Our target is the general vesicular transport factor p115.

Here is its sequence: MNFLRGVMGGQQSSGVQPSGAETIQKLCDRVASSTLLDDRRDAVRALKSLSKKYRLEVGTQAMDHLLNVLQTDRADSEIIGYALDTLYNVLSNDAEEAGKS

And here is our starting antibody Fv, with VH and VL each numbered sequentially: VH: DVQLQESGPSLVKPSQTLSLTCSVTGDSIEIDRWSWIRKFPGNRLEYMGFVDFDGKSYYNPSLKSRISITRDTSKNQYYLDLNSVTTEDTATYYCANFLDGYWGQGTLVTVSA VL: DIVLTQSPATLSVTPGNSVSLSCRASQSYDLYLHWYQQKSHESPRLLIKYIKELMSGIPSRFSGSGSGTDFTLSINSVETEDFGMYFCQQYSGYSSTFGGGTKLEIK

Computed backbone of the complex, before any changes:
Amino acid sequence: MNFLRGVMGGQQSSGVQPSGAETIQKLCDRVASSTLLDDRRDAVRALKSLSKKYRLEVGTQAMDHLLNVLQTDRADSEIIGYALDTLYNVLSNDAEEAGKS
Amino acid sequence: DVQLQESGPSLVKPSQTLSLTCSVTGDSIEIDRWSWIRKFPGNRLEYMGFVDFDGKSYYNPSLKSRISITRDTSKNQYYLDLNSVTTEDTATYYCANFLDGYWGQGTLVTVSA
Amino acid sequence: DIVLTQSPATLSVTPGNSVSLSCRASQSYDLYLHWYQQKSHESPRLLIKYIKELMSGIPSRFSGSGSGTDFTLSINSVETEDFGMYFCQQYSGYSSTFGGGTKLEIK
């Protein structure tokens, strides 16, 4: 589907690259379906690294998954830290703007 | 599904820089770690390094002074530059992702005068 | 660096028999140990991740086990498509090493 939108836009490099929404959904699926903590941790770390660039996608698609990680993976301080940092990045833009003088 | 393809010269002269490109399709390179690995004659594999989710790169200490791994997220590509090559750098070079363990086809690079 | 020693270097087997391939690490710690198969003129294929986790699409006759410094790839009832090279790989921190490989060949 992305390549059809790219064709109408003229250049076809976008036909081989997923959208931001598709990219975030891939990571959410990894968080939800992997039985291996190491793989979930990497997926949440990737969500953190993309959370400013794809703030809207992370906020709409990943929020429930991140909250679930905070409930179910509580023993791993690294994944919890990444999840909290991701939530901060998604939510803090409004708070930072309100707090700045 | 993700696919990886190496491209670049097959012949490089000693003392030059070996430069390779890995083109990735199917997934954004921002969702994984992306490695370069080489296989010497005699079937020995050497992990060269990777670029992480955030664009930071990490290198095998034995190559640290000569290697650079970078990426371009807009092209969904990442790159290997290996400086000051010698005939001992003759190998098949592979790009690979970490999470799924998919490798490219490999490209043989010969370093010869 | 962590040295991975694979043994035997070559293993000859008649199809239908079972085999075990050894990978020994020079020190014990939290190893992320993986197993790859590489057939002639092909790219390596990841078989097993994190010691024992079978990758999707890999036949169930493959299994991994081990702890500490000793790790094993087992192939139950070897098939003709299984011949080739097998490598173990470990990750520690931001570094990785491979074993020297085991060639599995027809007897």

Every structure and binding effect you meet here is predicted by computation, and none has been measured in a laboratory.

We begin with VH I31Y and VL K49R, a pair predicted to be very harmful. In the parent sequence, Ile31 of CDR-H1 rests against the target's Leu27 and makes a backbone hydrogen bond to its Arg30, while Lys49 of the VL framework forms a salt bridge with target Asp39. The mutant cannot be placed reliably on p115. Perhaps tyrosine is too bulky, but we cannot separate the two mutations, and we keep neither.

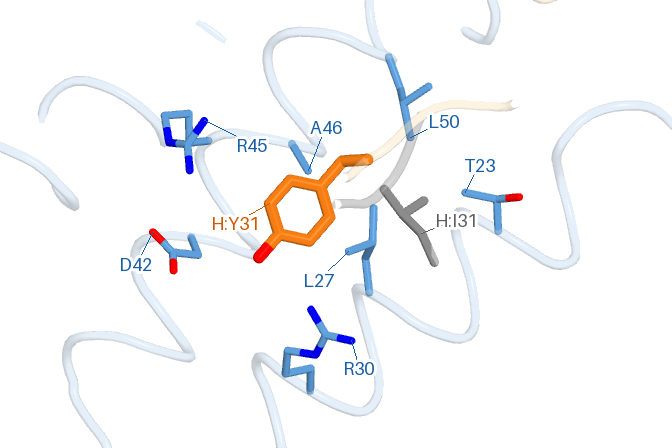
VH I31Y is shown near target Leu27, Arg30 and Leu50, with the old side chain in gray, the new one in orange and the target's residues in blue. In every panel, a dashed line is a polar contact in that particular model; the text counts only contacts that most of the models share.

Round two combines VH G26F with VL G93R, and it ranks higher. Gly26 in CDR-H1 only grazes target Val16 and Pro18, whereas phenylalanine lies against Val16, and their backbones share a hydrogen bond. In CDR-L3, a glycine with no stable partner becomes an arginine that forms a salt bridge with target Glu78. Either new interaction could explain the gain. Both mutations enter the parent sequence.

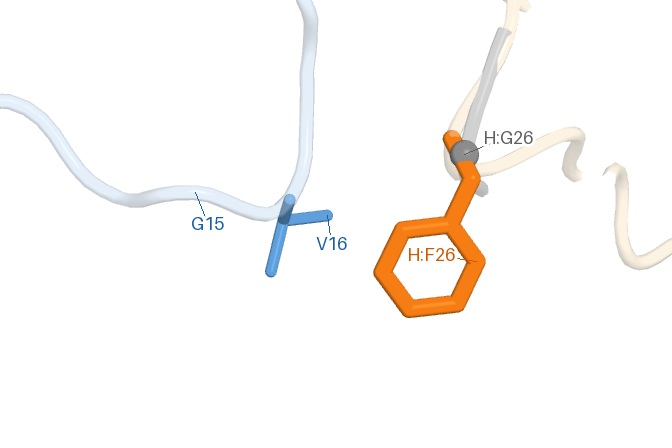
VH G26F appears beside target Gly15 and Val16.

Next comes VL K49N, which is predicted to diminish binding sharply. The framework lysine's salt bridge to target Asp39 disappears, and the shorter, neutral asparagine finds nothing to replace it. VL Glu53 also loses touch with target Leu36. We can infer that this acidic spot favors a positive charge with enough reach, and Lys49 stays.

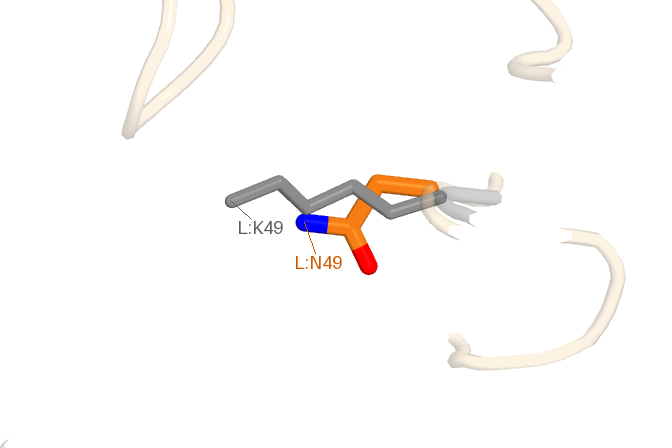
VL K49N is shown with the old binder laid onto the new pose.

In round four, VH F53P is far inferior by the score. The phenylalanine, in CDR-H2, lies across Asp42, Arg45 and Ala46 of a target helix. Proline keeps the latter two contacts and adds a backbone hydrogen bond to target Ser49, but lets go of Asp42. The antibody shifts, and VL Tyr50 loses its hydrogen bond to target Asp39. Proline may be too short or too rigid here, so we set it aside.

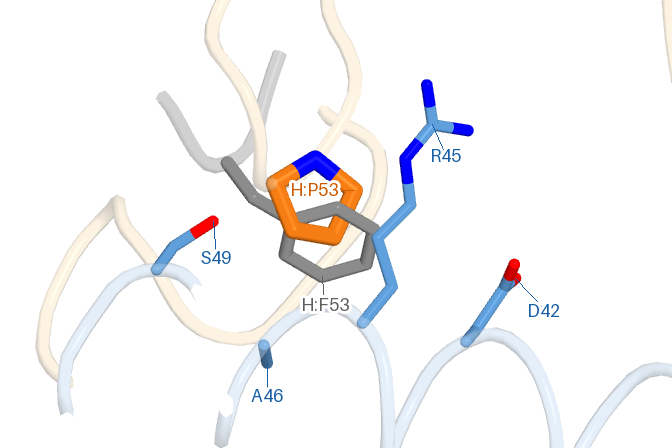
VH F53P is drawn with target Asp42, Arg45, Ala46 and Ser49.

Now take VH F26L/I31F/F53Y, which ranks far lower than the parent sequence. It alters three contact points at once: position 26 on target Val16, position 31 on target Leu27, and position 53 on the helix we just saw. No trustworthy complex emerges, so there are no new contacts to read. As in round one, an aromatic ring replaces VH Ile31, which is suggestive, though again not isolated.

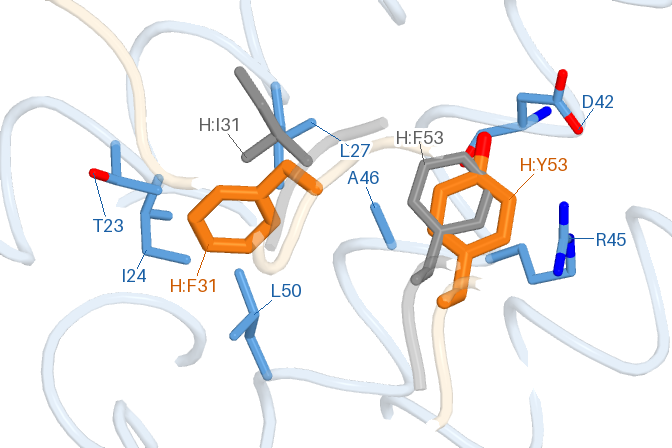
VH I31F/F53Y is shown near target Leu27, Arg45 and Ala46, with the variant laid onto the earlier design's pose.

Round six brings VH F98L, and the prediction is that it greatly diminishes binding. Phe98 in CDR-H3 merely brushes target Asp42, and leucine makes no lasting contact, so look at the other VH residues. Ile31 and Leu99 lose their interactions with target Arg30, and Phe53 comes off target Asp42. New salt bridges from VH Asp32 to target Lys26 and Arg30 apparently do not compensate. The ring probably supports the surrounding loops, and we retain it.

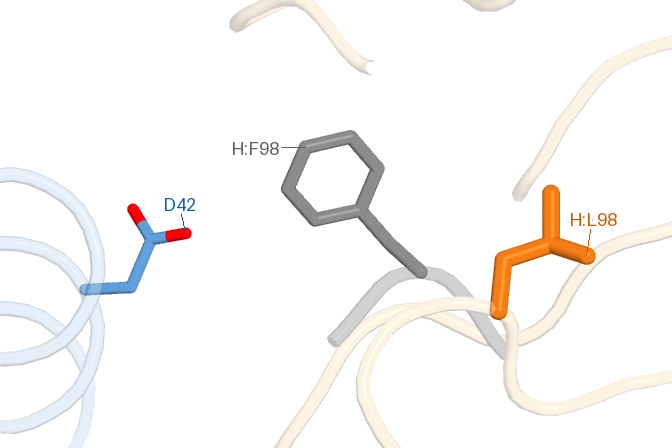
VH F98L is seen next to target Asp42.

We turn to VH F26Y/F98I with VL Y50V, a combination that is greatly inferior by the score. In the parent sequence, Tyr50 of CDR-L2 leans on target Leu36 and Asp38 and hydrogen bonds to Asp39. Valine has neither its reach nor its hydroxyl. We also remove the VH Phe98 ring again and modify the one facing target Val16. With no dependable model of the complex, we cannot divide the blame.

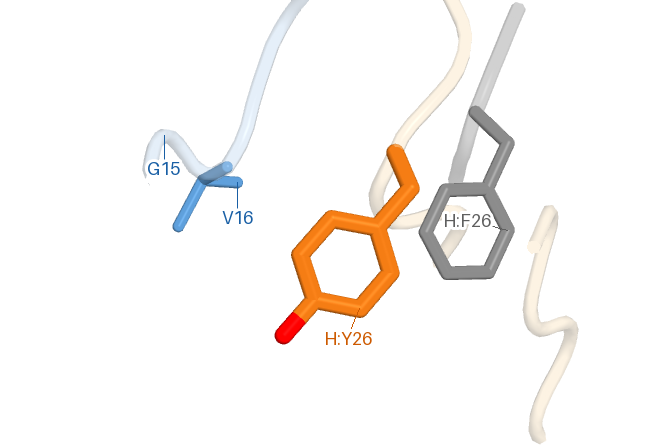
VH F26Y is displayed alongside target Gly15 and Val16.

Round eight is VH L99R, and it is predicted to boost binding. Leucine at this CDR-H3 position touches target Arg30 and Asp39. Arginine still lies against Arg30, which brings two positive charges close together, so the contacts do not explain the gain. The acidic target residues nearby, Asp39 and Asp42, may make the charge welcome, although no salt bridge appears in this model. Arg99 joins the parent sequence.

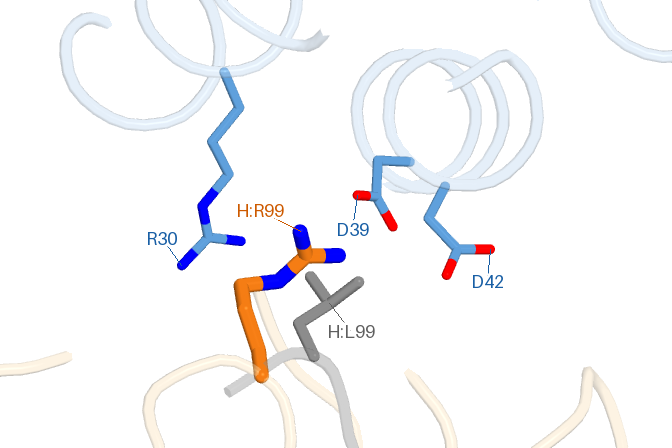
VH L99R sits among target Arg30, Asp39 and Asp42.

In round nine we see VH F53Y by itself, and it ranks lower. Tyrosine preserves the packing against target Arg45 and Ala46 but, like proline, gives up Asp42. Farther away, VH Val24 loses a backbone hydrogen bond to target Gln17. The added hydroxyl may keep the ring from settling as before, and phenylalanine remains.

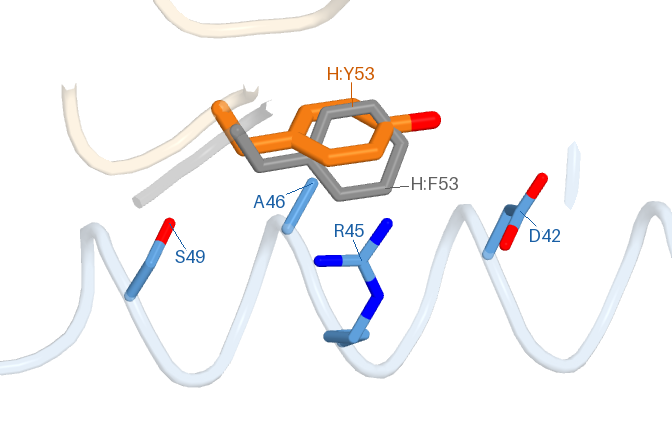
VH F53Y is pictured with target Asp42, Arg45, Ala46 and Ser49.

Then comes VH R33G/F53G, predicted to be severely harmful. Arg33 in CDR-H1 supplies a salt bridge to target Asp42, despite sitting near the target's positive Arg45, and Phe53 covers both of those residues. With two glycines, the antibody finds no convincing placement. Stripping both side chains plausibly removes much of its hold on this helix, and may loosen the loops too.

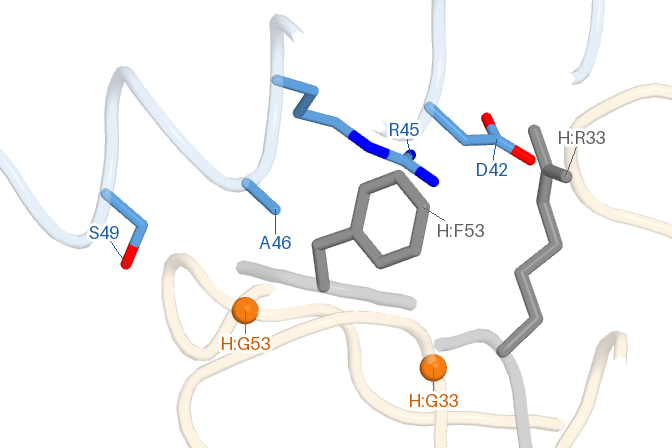
VH R33G/F53G is shown facing target Asp42, Arg45, Ala46 and Ser49.

Round eleven, VH E30S, is inferior by the score. Glu30 in CDR-H1 does two jobs, lying against target Leu50 and pairing with target Lys53. Serine manages the first but has no charge for the second. The missing salt bridge is the likeliest cause, although VH Thr25 also slips off target Val16. We stay with glutamate.

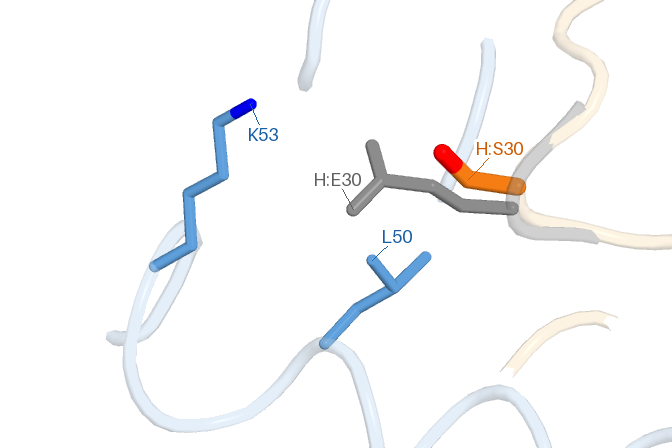
VH E30S appears with target Leu50 and Lys53.

What about VH E30D together with VL L31N? This pair is predicted to diminish binding. Aspartate keeps both the contact with target Leu50 and the salt bridge to Lys53, while position 31 in CDR-L1 has no regular partner before or after. These contacts leave the decline unexplained. Glutamate's extra length may matter, or the VL mutation may act indirectly, and neither mutation is kept.

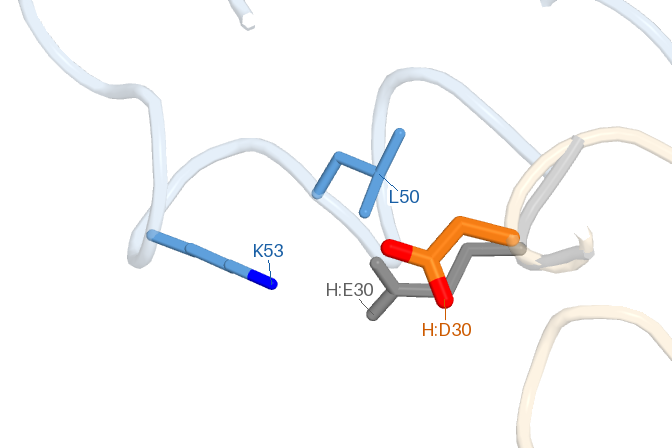
VH E30D is drawn beside target Leu50 and Lys53.

With VH F26I/D52Y, round thirteen ranks much lower. Isoleucine hardly reaches target Val16, and the backbone hydrogen bond there is gone. In CDR-H2, tyrosine trades Asp52's salt bridge with target Arg45 for packing against Arg45 and Asp42, plus a hydrogen bond to the latter. The antibody moves, letting VH Asp54 pair with Arg45 but breaking hydrogen bonds to target Gln17. Either mutation could be responsible, and the new contacts seem not to repay the losses.

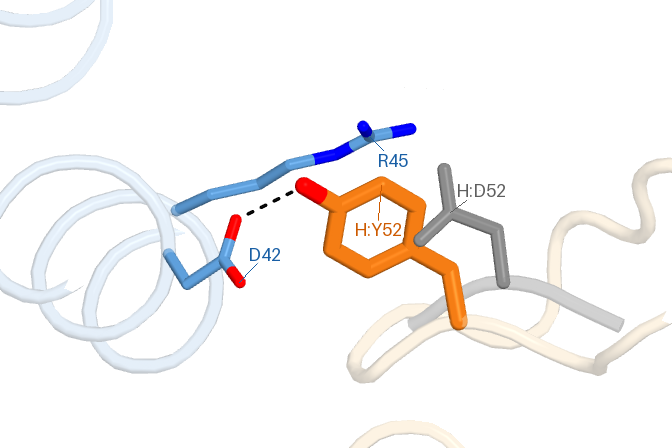
VH D52Y is seen with target Asp42 and Arg45.

Round fourteen makes three mutations in CDR-H2, VH F53M/D54E/K56E, and the result is superior by the score. Flexible methionine covers target Asp42, Arg45 and Ala46, as phenylalanine does, and adds a backbone hydrogen bond to Ser49. Where VH Asp54 has no consistent contact, the longer glutamate reaches target Arg45 to form a salt bridge. Position 56 stays clear of the target with either charge. Elsewhere, VH Arg99 now touches target Asp42, and VH Ile31 loses its hydrogen bond to target Arg30. The new salt bridge is an appealing explanation, but the three mutations share the credit, and all pass into the parent sequence.

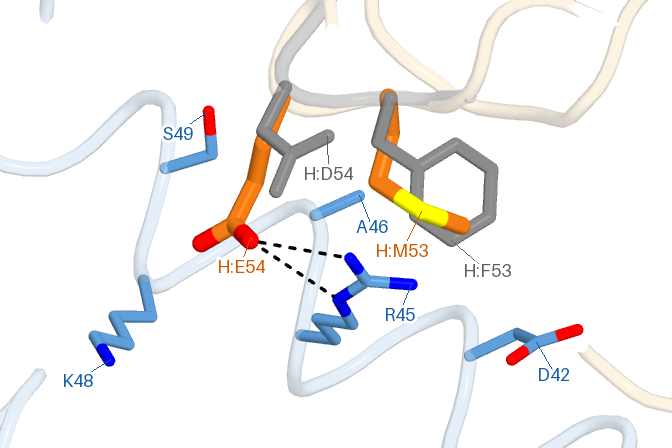
VH F53M/D54E is displayed with target Asp42, Arg45, Ala46, Lys48 and Ser49.

In round fifteen, VL Y29V/L31I is predicted to be harmless, ranking about level with the parent sequence. Neither original CDR-L1 residue engages the target steadily. Nor does the valine, and the isoleucine only skims target Leu36. That fits a peripheral role for these positions, and the parent sequence stands.

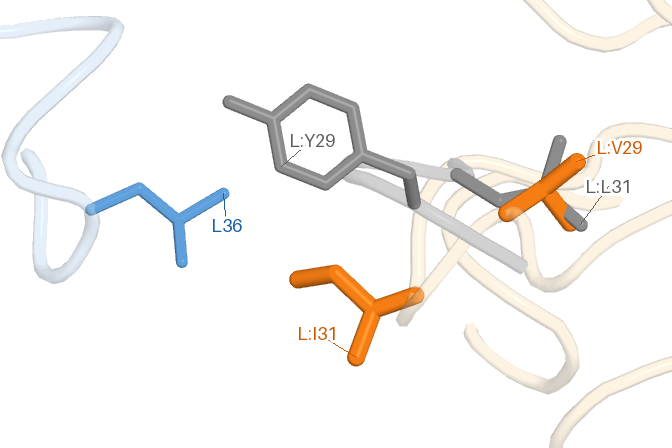
VL Y29V/L31I is shown with target Leu36, the old binder laid onto the new pose.

Our best design therefore carries VH G26F/F53M/D54E/K56E/L99R and VL G93R. It ranks far higher than the start, and its interface is predicted with confidence.

Here is its sequence: VH: DVQLQESGPSLVKPSQTLSLTCSVTFDSIEIDRWSWIRKFPGNRLEYMGFVDMEGESYYNPSLKSRISITRDTSKNQYYLDLNSVTTEDTATYYCANFRDGYWGQGTLVTVSA VL: DIVLTQSPATLSVTPGNSVSLSCRASQSYDLYLHWYQQKSHESPRLLIKYIKELMSGIPSRFSGSGSGTDFTLSINSVETEDFGMYFCQQYSRYSSTFGGGTKLEIK

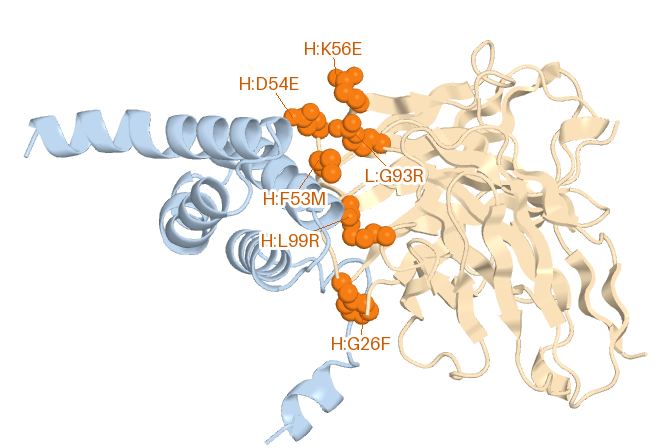
The whole final complex shows the target in pale blue and the binder in pale orange, with orange spheres for side chains that differ from the start.

So what does p115 want from a binder? The predictions favor matching its charges patch by patch. Acidic VH residues meet the target's basic ones: Asp27 with Lys26, Glu30 with Lys53, and Asp52 and Glu54 with Arg45. Arginines meet its acidic ones: VH Arg33 with Asp42, VL Arg93 with Glu78 and, in the final model, VH Arg99 with Asp39 and Asp42. Between these, the predictions favor well-fitted nonpolar VH side chains: Phe26 on target Val16, Ile31 on target Leu27, and methionine or phenylalanine at 53, covering target Asp42, Arg45 and Ala46.

They disfavor proline or tyrosine at VH 53, serine at VH 30 and, less certainly, aromatic rings at VH 31. They also favor keeping VH Phe98 and VL Lys49. Neither is among the final design's main contacts, yet a single mutation at either brings a large predicted loss of binding in the round that tests it.